Design review: an antibody Fv against a DUF1579 domain protein from Alkalilimnicola

The target was a DUF1579 domain-containing protein from Alkalilimnicola, and the binder was an antibody Fv, with heavy chain HC and light chain LC. No laboratory measurements were used: the structures and the effects on binding are all computational predictions. Residues are numbered sequentially along each chain. Each round's edits were made on the best design so far, called the current lead.

Target sequence: MTEKSNKPGDMPEWLLGAWRLQRAEPGVQILPGTGMEFRRDGKLCYRIPMEEEVHIFELEYEIEGDWLRTQHDPADHAQAVRFCLAEDGSLELDFNGTRAWFRREGLH

Starting design: VH: EVQLLESGGDLIQPGGSLRLSCAASGVTISVYSMSWVRQAPGKGLEWVSIISIEGNTHYADSVKGRFTISRDNSKNTLYLQMHSLRAEDTAVYYCARESDLFGMDVWGKGTTVTVSS VL: DIVMTQSPSFLSASVGDRVTITCRASQGRSYYLAWYQQKPGKAPKLLIQATSIRQSGVPSRFSGSGSGTEFTLTISSLQPEDFATYYCQQYYSNPRTFGQGTKVEIK

A model of the two together, with the target as the first chain:
Amino acid sequence: MTEKSNKPGDMPEWLLGAWRLQRAEPGVQILPGTGMEFRRDGKLCYRIPMEEEVHIFELEYEIEGDWLRTQHDPADHAQAVRFCLAEDGSLELDFNGTRAWFRREGLH
Amino acid sequence: EVQLLESGGDLIQPGGSLRLSCAASGVTISVYSMSWVRQAPGKGLEWVSIISIEGNTHYADSVKGRFTISRDNSKNTLYLQMHSLRAEDTAVYYCARESDLFGMDVWGKGTTVTVSS
Amino acid sequence: DIVMTQSPSFLSASVGDRVTITCRASQGRSYYLAWYQQKPGKAPKLLIQATSIRQSGVPSRFSGSGSGTEFTLTISSLQPEDFATYYCQQYYSNPRTFGQGTKVEIK
């Protein structure tokens, strides 16, 4: 069970749940309609809508300060991106200078 | 513009050593996994080695014990140190960056290693 | 090691044809699969990653699909610039492995 309130470096509770791509700067390799789900068990699921199915690509994730680290250990895949909660409630990811914004799925 | 540029390929005799370099510009390689991939003349692609952002290294069985991947973050440069070279190591060697979803999205132009007597 | 087997090894088709290339993994369950295009004398170019995610600048006629151990690359209407060799690659585990390639020739 993760803590509800985090010190620097702890996983923030606001990140948990489903998010949908709202906007991205040119060069971000994320399809329109793509969702991300951050689970309490440390899984991050990309949900990519296809014509007749939703395609799921699954990674592990960890939080360190304002860094989101994703990994898949069997292949030593790892990446770190900066993240924050924007004032309008969107999740901002910074892929080394190129940004994408996600809106929480299922709110209002 | 993101670019990877390999150098250090040469004609060398069996048993020799070479060090390949991959200079990066427009990207900081320390925050990506980096791989070497080779292609023998007329053949398909063969993955050779990877270094993760955490510095973990892995090698294809065909090169284990003979090749060492490393990087110098201050020079933004990836290396492949090759020892005990064999004729079957003859190939174009590419360096490649793994993308946000871990496909190899940026490739160098390649450097050619020829091992023959 | 995960062996990737592509089918067919060679393909001859006309401009406008729908082309399908199949890649089968020997084991594992993964969406950790990429497709690359390579033209003679050039470095490979990433087309598709994570089984179905098209890279920026890749024409929409290219699509990827699959699950489990079987994956496909589809070119919905083959263009003259699409003749090349295509490779699948798994990155579920080390060692990363490529399929043997499929050379697409225009009739």

The starting design was modelled across a strand face of the target, with the light chain also covering the loop at Pro74 to Asp76. On the heavy chain, HC Glu54 formed a salt bridge with target Arg69, HC Asp100 hydrogen-bonded to target Gln79, HC Leu101 packed on target Tyr46 and Phe57, and HC Phe102 packed on target His77 and Ala78. On the light chain, LC Tyr31 and LC Tyr32 lay against target Phe57, while LC Asn94 and LC Arg96 held the loop.

Round 1 tested HC p.Asp100Gln, in CDR-H3. Its interface score against the target was predicted to be better than that of the starting design, so it became the current lead. HC Asp100 had hydrogen-bonded to target Gln79 and packed on Phe95. HC Gln100 kept the Phe95 packing, added packing on Gln79, and bonded to Gln79 through its backbone. An acidic side chain may simply have suited this uncharged patch less well.

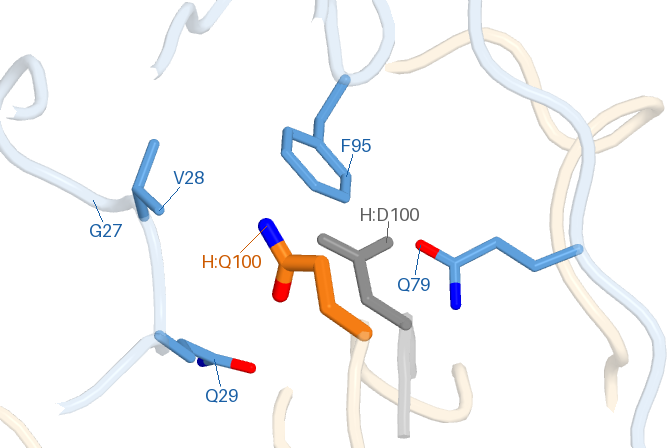
HC p.Asp100Gln beside target Gln79 and Phe95, with the old side chain in gray, the new one in orange and the target's residues in blue. In every panel, a dashed line is a polar contact in that particular model; only those that persist from model to model count as bonds in the text.

Round 2 combined HC p.Thr28Leu, HC p.Ser52Asn and HC p.Glu54Asp. Taken together, the three swaps appeared to favor binding in the prediction, and they were carried forward. HC Leu28 packed on target Asn96, where HC Thr28 had made no steady contact. HC Ser52 had hydrogen-bonded to Asp76; HC Asn52 did so too and also reached that residue's backbone. The salt bridge at HC 54 moved from target Lys4 to Arg69. The added contacts may explain the gain, but the swaps were not separated.

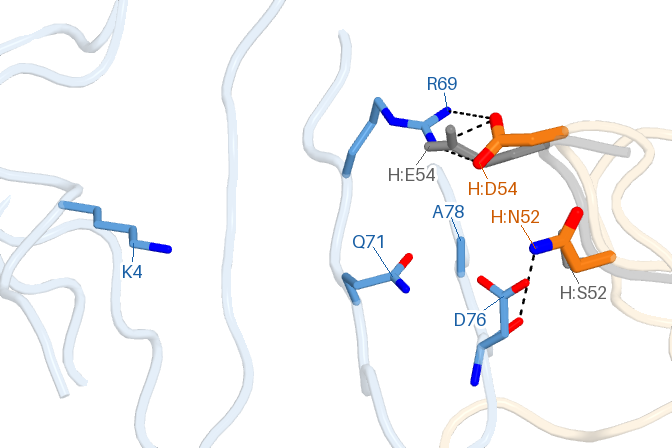
HC p.Glu54Asp and HC p.Ser52Asn near target Lys4, Arg69 and Asp76.

Round 3 combined HC p.Ser33Thr, HC p.His58Tyr and LC p.Tyr92Trp. This variant was predicted to show weaker binding than the current lead, which stood. HC Thr33 gained a hydrogen bond to the backbone of target Ala78, but HC Tyr58 kept only packing on Asp76 where HC His58 had also hydrogen-bonded. LC Tyr92 had packed on His72 and Pro74 and bonded to His72 through its backbone; LC Trp92 made only light contact with Pro74 and Ala75. Those losses may have outweighed the gain.

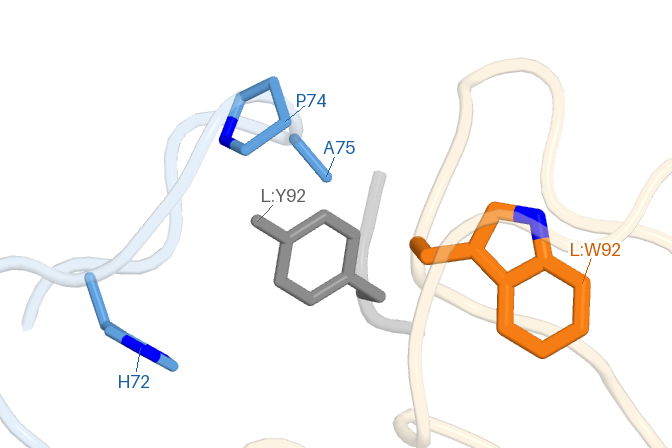
LC p.Tyr92Trp near target His72, Pro74 and Ala75.

Round 4 tested HC p.Phe102Leu, in CDR-H3. With this swap introduced, binding was predicted to weaken, and the current lead stayed. HC Phe102 had packed on target His77; HC Leu102 packed on both His72 and His77. The contact list alone therefore doesn't explain the drop, though losing an aromatic ring beside histidines is a plausible cause.

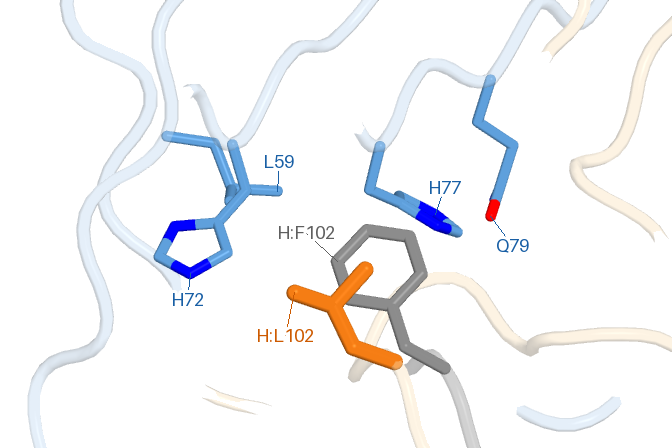
HC p.Phe102Leu near target His72 and His77.

Round 5 combined HC p.Ser33Thr, HC p.His58Tyr, LC p.Ser56Tyr and LC p.Tyr91Asp. The set seemed to help, by prediction, and became the current lead. HC Thr33 again hydrogen-bonded to the backbone of target Ala78, where HC Ser33 had made only slight contact. HC Tyr58 lost the bond to Asp76 that HC His58 had made. LC Tyr56 brushed Val28 and Gln29, and LC Asp91 touched only Ala75, where LC Tyr91 had also touched His72. The heavy-chain pair had fared differently in other company, so no single swap earns the credit.

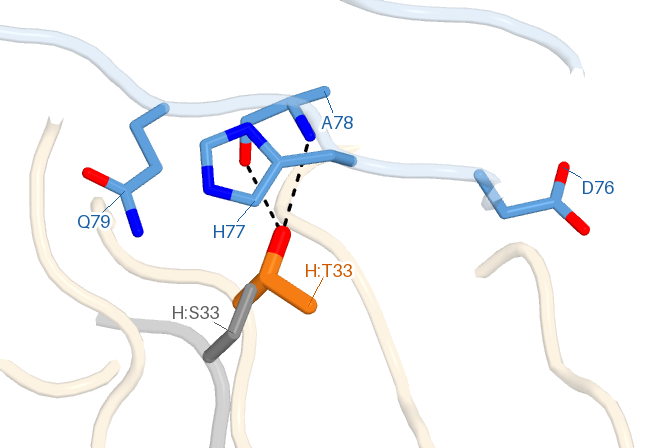
HC p.Ser33Thr near target Asp76, His77, Ala78 and Gln79.

Round 6 combined LC p.Tyr92Trp and LC p.Ser93Ile, in CDR-L3. On the matter of this pair, predicted binding improved, and both swaps were carried forward. LC Tyr92 had packed on target His72 and Pro74. LC Trp92 packed on Phe57 and His72 and kept its backbone bond to His72. LC Ile93 made only light contact with Pro74 and Ala75, where LC Ser93 had packed on Pro74. The broader aromatic surface of tryptophan may have helped, though this round did not isolate it.

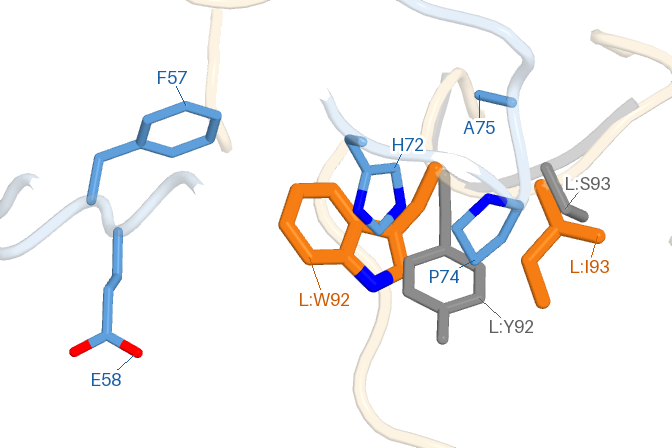
LC p.Tyr92Trp and LC p.Ser93Ile near target Phe57, His72, Pro74 and Ala75.

Round 7 combined HC p.Leu101His, HC p.Phe102Ile, LC p.Ile93Phe and LC p.Arg96Asn. The interface score for this set was predicted to be far worse than that of the current lead, which stood. HC His101 still packed on target Tyr46 and Phe57, and LC Phe93 packed on Pro74. HC Ile102, however, lost the contacts HC Phe102 had made with Leu59 and His77, and LC Asn96 lost all steady contact where LC Arg96 had held Ala75. Those two losses are the likeliest causes, but the swaps can't be separated.

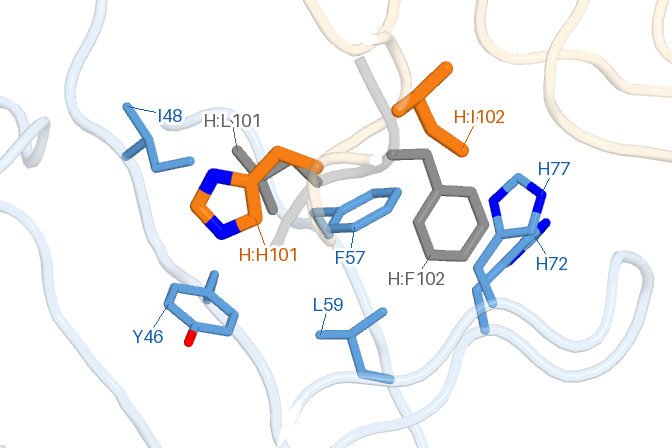
HC p.Phe102Ile and HC p.Leu101His near target Tyr46, Phe57, His72 and His77.

Round 8 combined HC p.Ile53Tyr, HC p.Ser99Leu, LC p.Ile93Arg and LC p.Arg96Met. Taken together, these swaps appeared to disfavor binding strongly in the prediction, and the current lead stayed. HC Ile53 had packed on target Arg69, Ala78 and Gln79, and LC Arg96 had held Ala75, while HC Ser99 and LC Ile93 had made only slight contact. The model could not place the new complex reliably, so its contacts explain nothing and no one swap can be blamed.

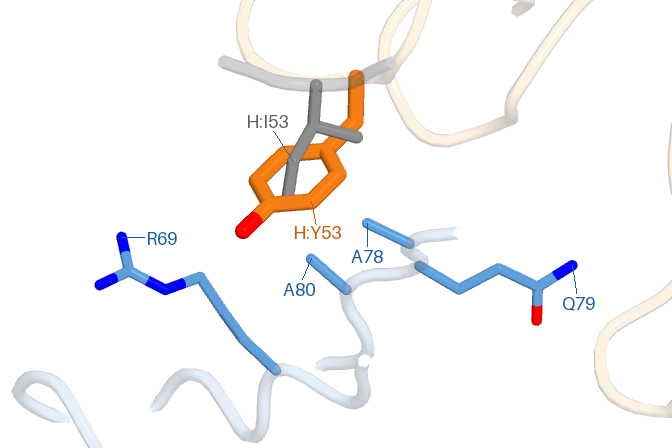
HC p.Ile53Tyr near target Arg69, Ala78 and Gln79.

Round 9 tested LC p.Tyr31Lys, in CDR-L1. This variant was predicted to show stronger binding than the current lead, and it took over that place. In the lead's model, LC Tyr31 no longer made steady contact with the target, and neither did LC Lys31. The contacts therefore don't explain the gain. Long-range attraction is one possibility, since the target has more acidic than basic residues.

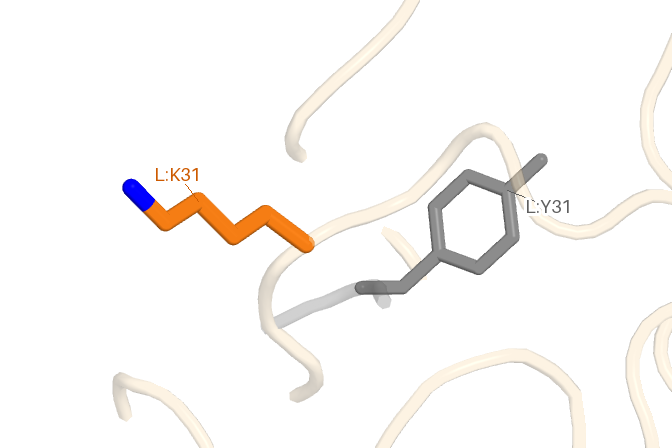
LC p.Tyr31Lys, with no target residue close enough to be drawn.

Round 10 combined HC p.Asp54Ala, HC p.Ser99Leu and HC p.Phe102Leu. With these swaps introduced, binding was predicted to weaken greatly, and the current lead stood. HC Ala54 could not keep the salt bridge HC Asp54 had made with target Arg69. HC Leu102 packed only on His77, where HC Phe102 had also covered Phe57 and His72. HC Leu99 still made slight contact with His77. Losing the charge pair probably contributed, alongside the smaller side chain at HC 102.

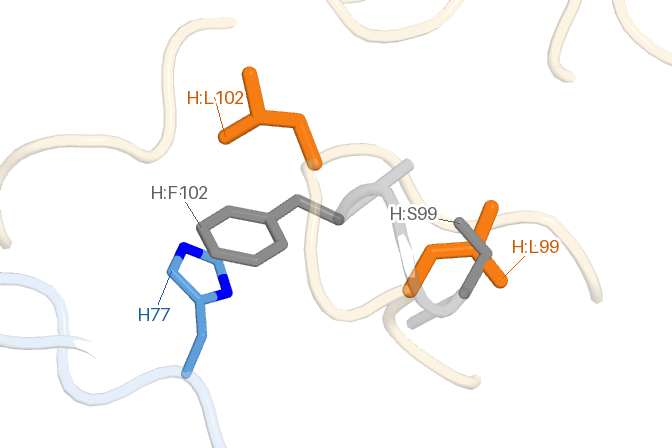
HC p.Phe102Leu and HC p.Ser99Leu near target His77, with the old binder laid onto the new pose.

Round 11 combined HC p.Thr33Ser, HC p.Leu101Phe, LC p.Ile53Leu and LC p.Trp92Tyr. The set seemed to hurt badly, by prediction, and the current lead stayed. HC Ser33 kept hydrogen bonds to the target backbone, and HC Phe101 still packed on Tyr46 and Phe57. LC Leu53 exchanged contact with His55 for Leu31. LC Tyr92 kept His72 but lost Phe57. That lost aromatic contact may have contributed, but it need not account for the whole drop.

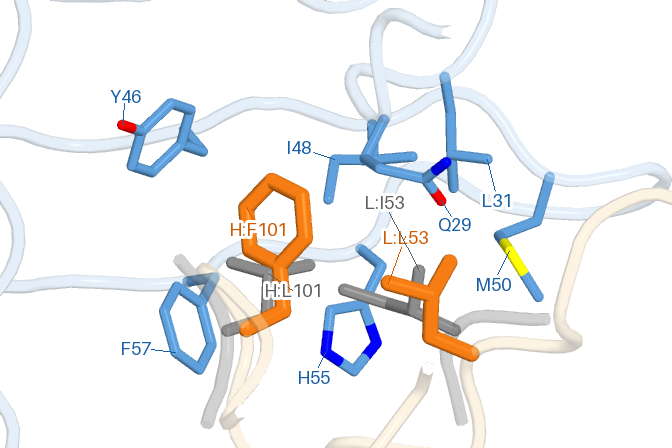
LC p.Ile53Leu and HC p.Leu101Phe near target Leu31, Tyr46, His55 and Phe57.

Round 12 combined HC p.Glu98Lys and LC p.Arg54Gly. On the matter of this pair, predicted binding suffered greatly, and neither swap was kept. HC Glu98 had hydrogen-bonded to target His77, while LC Arg54 had packed on Met50 and formed a salt bridge with Glu51. The new complex had no dependable placement. Reversing one charge and deleting another is a plausible cause, but the two effects can't be divided.

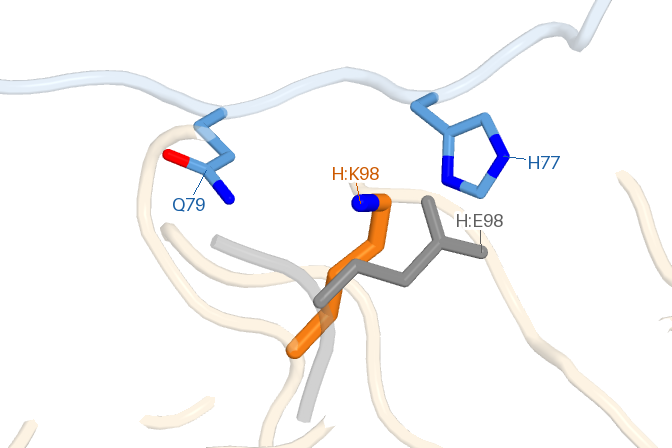
HC p.Glu98Lys near target His77 and Gln79.

Round 13 combined HC p.Asn52Ser and LC p.Trp92Tyr. The interface score for this pair was predicted to be far worse than that of the current lead, which stood. HC Asn52 had hydrogen-bonded to the backbone of target Asp76 and packed on Ala78; HC Ser52 only grazed Asp76. LC Tyr92 kept His72 but lost Phe57. Both smaller side chains gave up contact, which may explain the fall.

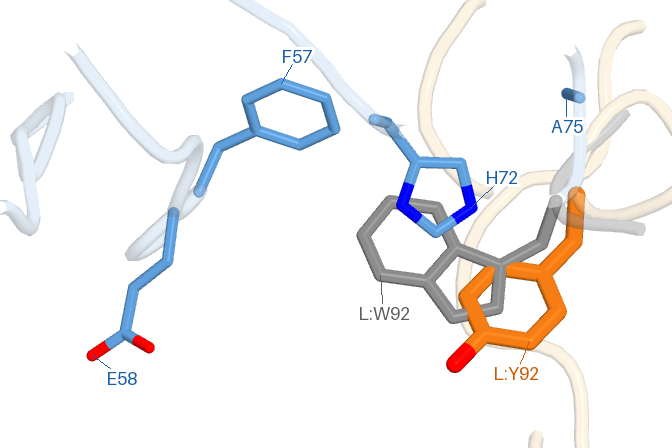
LC p.Trp92Tyr near target Phe57, His72 and Ala75.

Round 14 tested LC p.Trp92Tyr alone. Taken on its own, it appeared to disfavor binding in the prediction, and the current lead stayed. LC Tyr92 kept its packing and backbone bond with target His72 but lost Phe57, and the salt bridge between LC Arg54 and target Glu51 also disappeared. The smaller aromatic surface is a likely reason. The drop was plain rather than large, which suggests that HC p.Asn52Ser did further harm in the previous round.

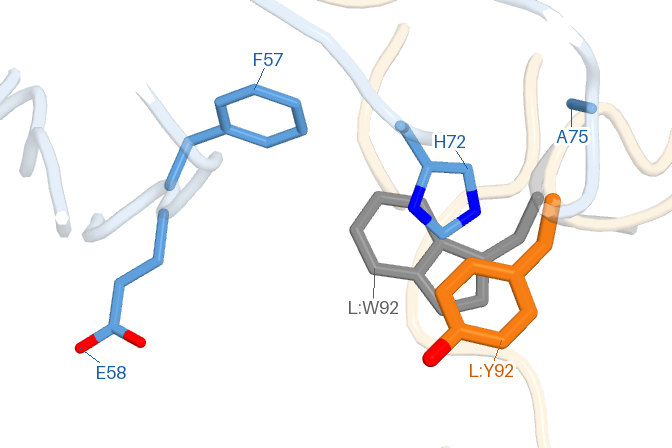
LC p.Trp92Tyr, tested singly, near target Phe57 and His72.

Round 15 combined HC p.Phe102Gly, LC p.Tyr56Ser and LC p.Trp92Tyr. This variant was predicted to show far weaker binding than the current lead, which stood. HC Gly102 barely met target His77, where HC Phe102 had packed on Phe57, His72 and His77. LC Ser56 kept only a backbone bond to Gln29, where LC Tyr56 had packed on Gln29, Ile30 and Leu31. LC Tyr92 shifted to Pro74 and Ala75. The broad loss of aromatic packing probably mattered.

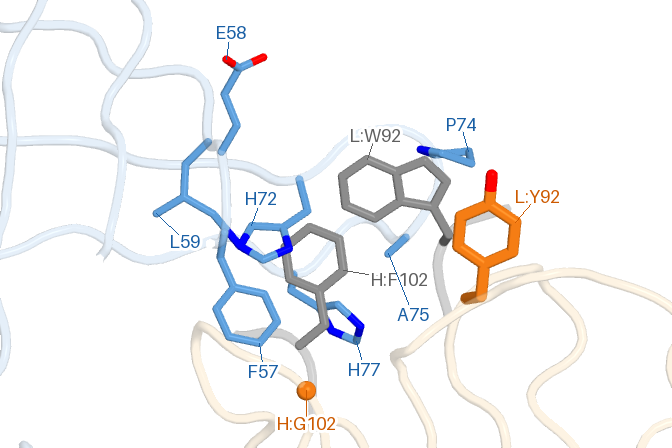
LC p.Trp92Tyr and HC p.Phe102Gly near target Phe57, His72, Pro74 and His77.

Round 16 tested HC p.Ile50Arg, in CDR-H2. With this swap introduced, binding was predicted to weaken greatly, and the current lead stayed. HC Ile50 had packed on target Asp76; HC Arg50 hydrogen-bonded to that residue's backbone. Nearby, HC Asn52 lost its contacts with Asp76 and Ala78, and HC Glu98 lost its bond to His77. The larger, charged side chain may have disturbed these neighbors.

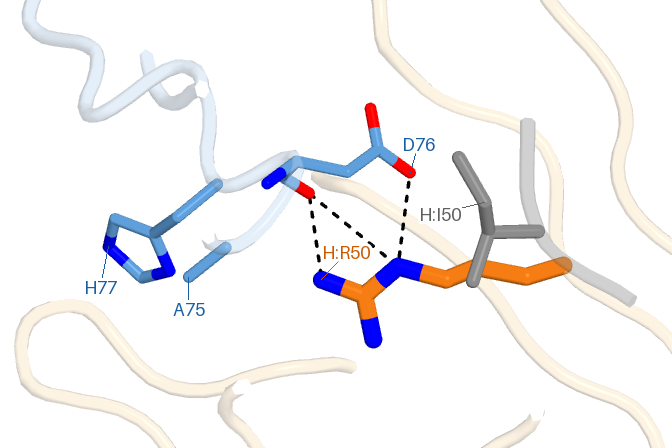
HC p.Ile50Arg near target Ala75, Asp76 and His77.

Round 17 tested HC p.Gln100Arg, in CDR-H3. The swap seemed to do nothing, by prediction, and it was not carried forward. HC Gln100 had hydrogen-bonded to target Thr70. HC Arg100 instead packed on Gln79 and Phe95 and hydrogen-bonded to the backbone of Ala80. One set of contacts may have offset the other.

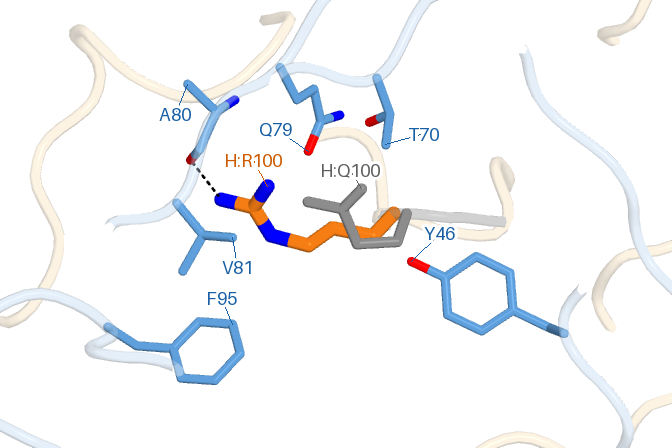
HC p.Gln100Arg near target Thr70, Gln79, Ala80 and Phe95.

Round 18 combined HC p.Asn52Ala, HC p.Asp54Phe and LC p.Ile53Leu. On the matter of this set, predicted binding suffered greatly, and the current lead stood. HC Ala52 packed on target Asp76 but lost the hydrogen bond HC Asn52 had made to its backbone. HC Phe54 packed on Arg69 without the salt bridge, and LC Leu53 lost His55. Losing polar and charged partners is the likeliest cause, though the shares are unknown.

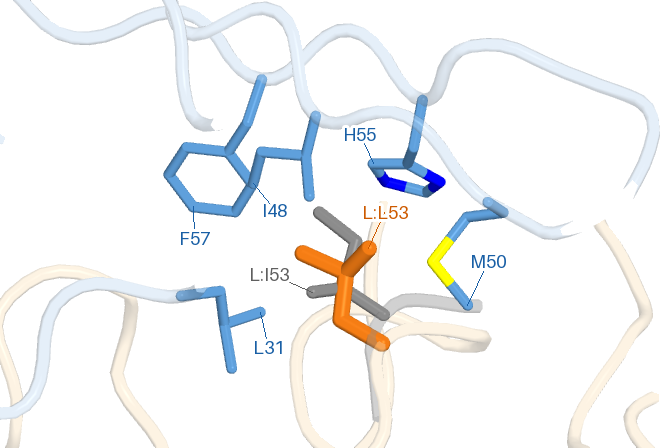
LC p.Ile53Leu near target Ile48, Met50, His55 and Phe57.

The best design overall was therefore the lead set in round 9, predicted to be far better than the starting design.

Final design: VH: EVQLLESGGDLIQPGGSLRLSCAASGVLISVYTMSWVRQAPGKGLEWVSIINIDGNTYYADSVKGRFTISRDNSKNTLYLQMHSLRAEDTAVYYCARESQLFGMDVWGKGTTVTVSS VL: DIVMTQSPSFLSASVGDRVTITCRASQGRSKYLAWYQQKPGKAPKLLIQATSIRQYGVPSRFSGSGSGTEFTLTISSLQPEDFATYYCQQDWINPRTFGQGTKVEIK

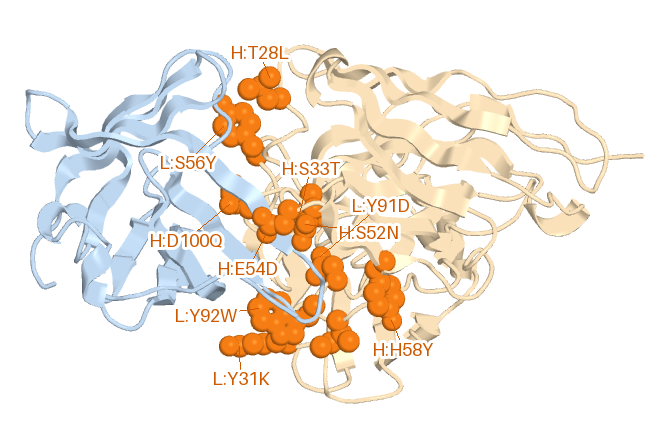
The whole final complex, with the target in pale blue, the binder in pale orange and the side chains that differ from the start as orange spheres.

For this target, the predictions favor a large aromatic core. HC Phe102 should stay: leucine alone was worse, and isoleucine, leucine and glycine all sat in sets that fell far behind. LC Trp92 is favored over tyrosine when it can reach target Phe57 and His72, though tryptophan did not help in round 3, where it lost His72.

Around that core, the predictions favor matched polar and charged partners. HC Asp54 suits target Arg69, and HC Asn52 suits the Asp76 backbone; every replacement of either from the final design came in a set that fell far behind. HC Glu98 facing His77 and LC Arg54 facing Glu51 look worth keeping, but they were only changed together. LC Arg96 holds Ala75, and both sets that replaced it failed badly, with other swaps present. HC Ile50 should stay compact and uncharged, since arginine alone was far worse.

HC 100 is more tolerant: glutamine was favored over aspartate, and arginine was about equal to glutamine. LC Lys31 is favored even though no contact explains it. Support for HC Leu28, HC Thr33, HC Tyr58, LC Tyr56, LC Asp91 and LC Ile93 comes only from grouped swaps, so these are reasonable choices rather than firm rules. Above all, avoid trimming the aromatic core, breaking the charge pairs, or placing a bulky charge at HC 50.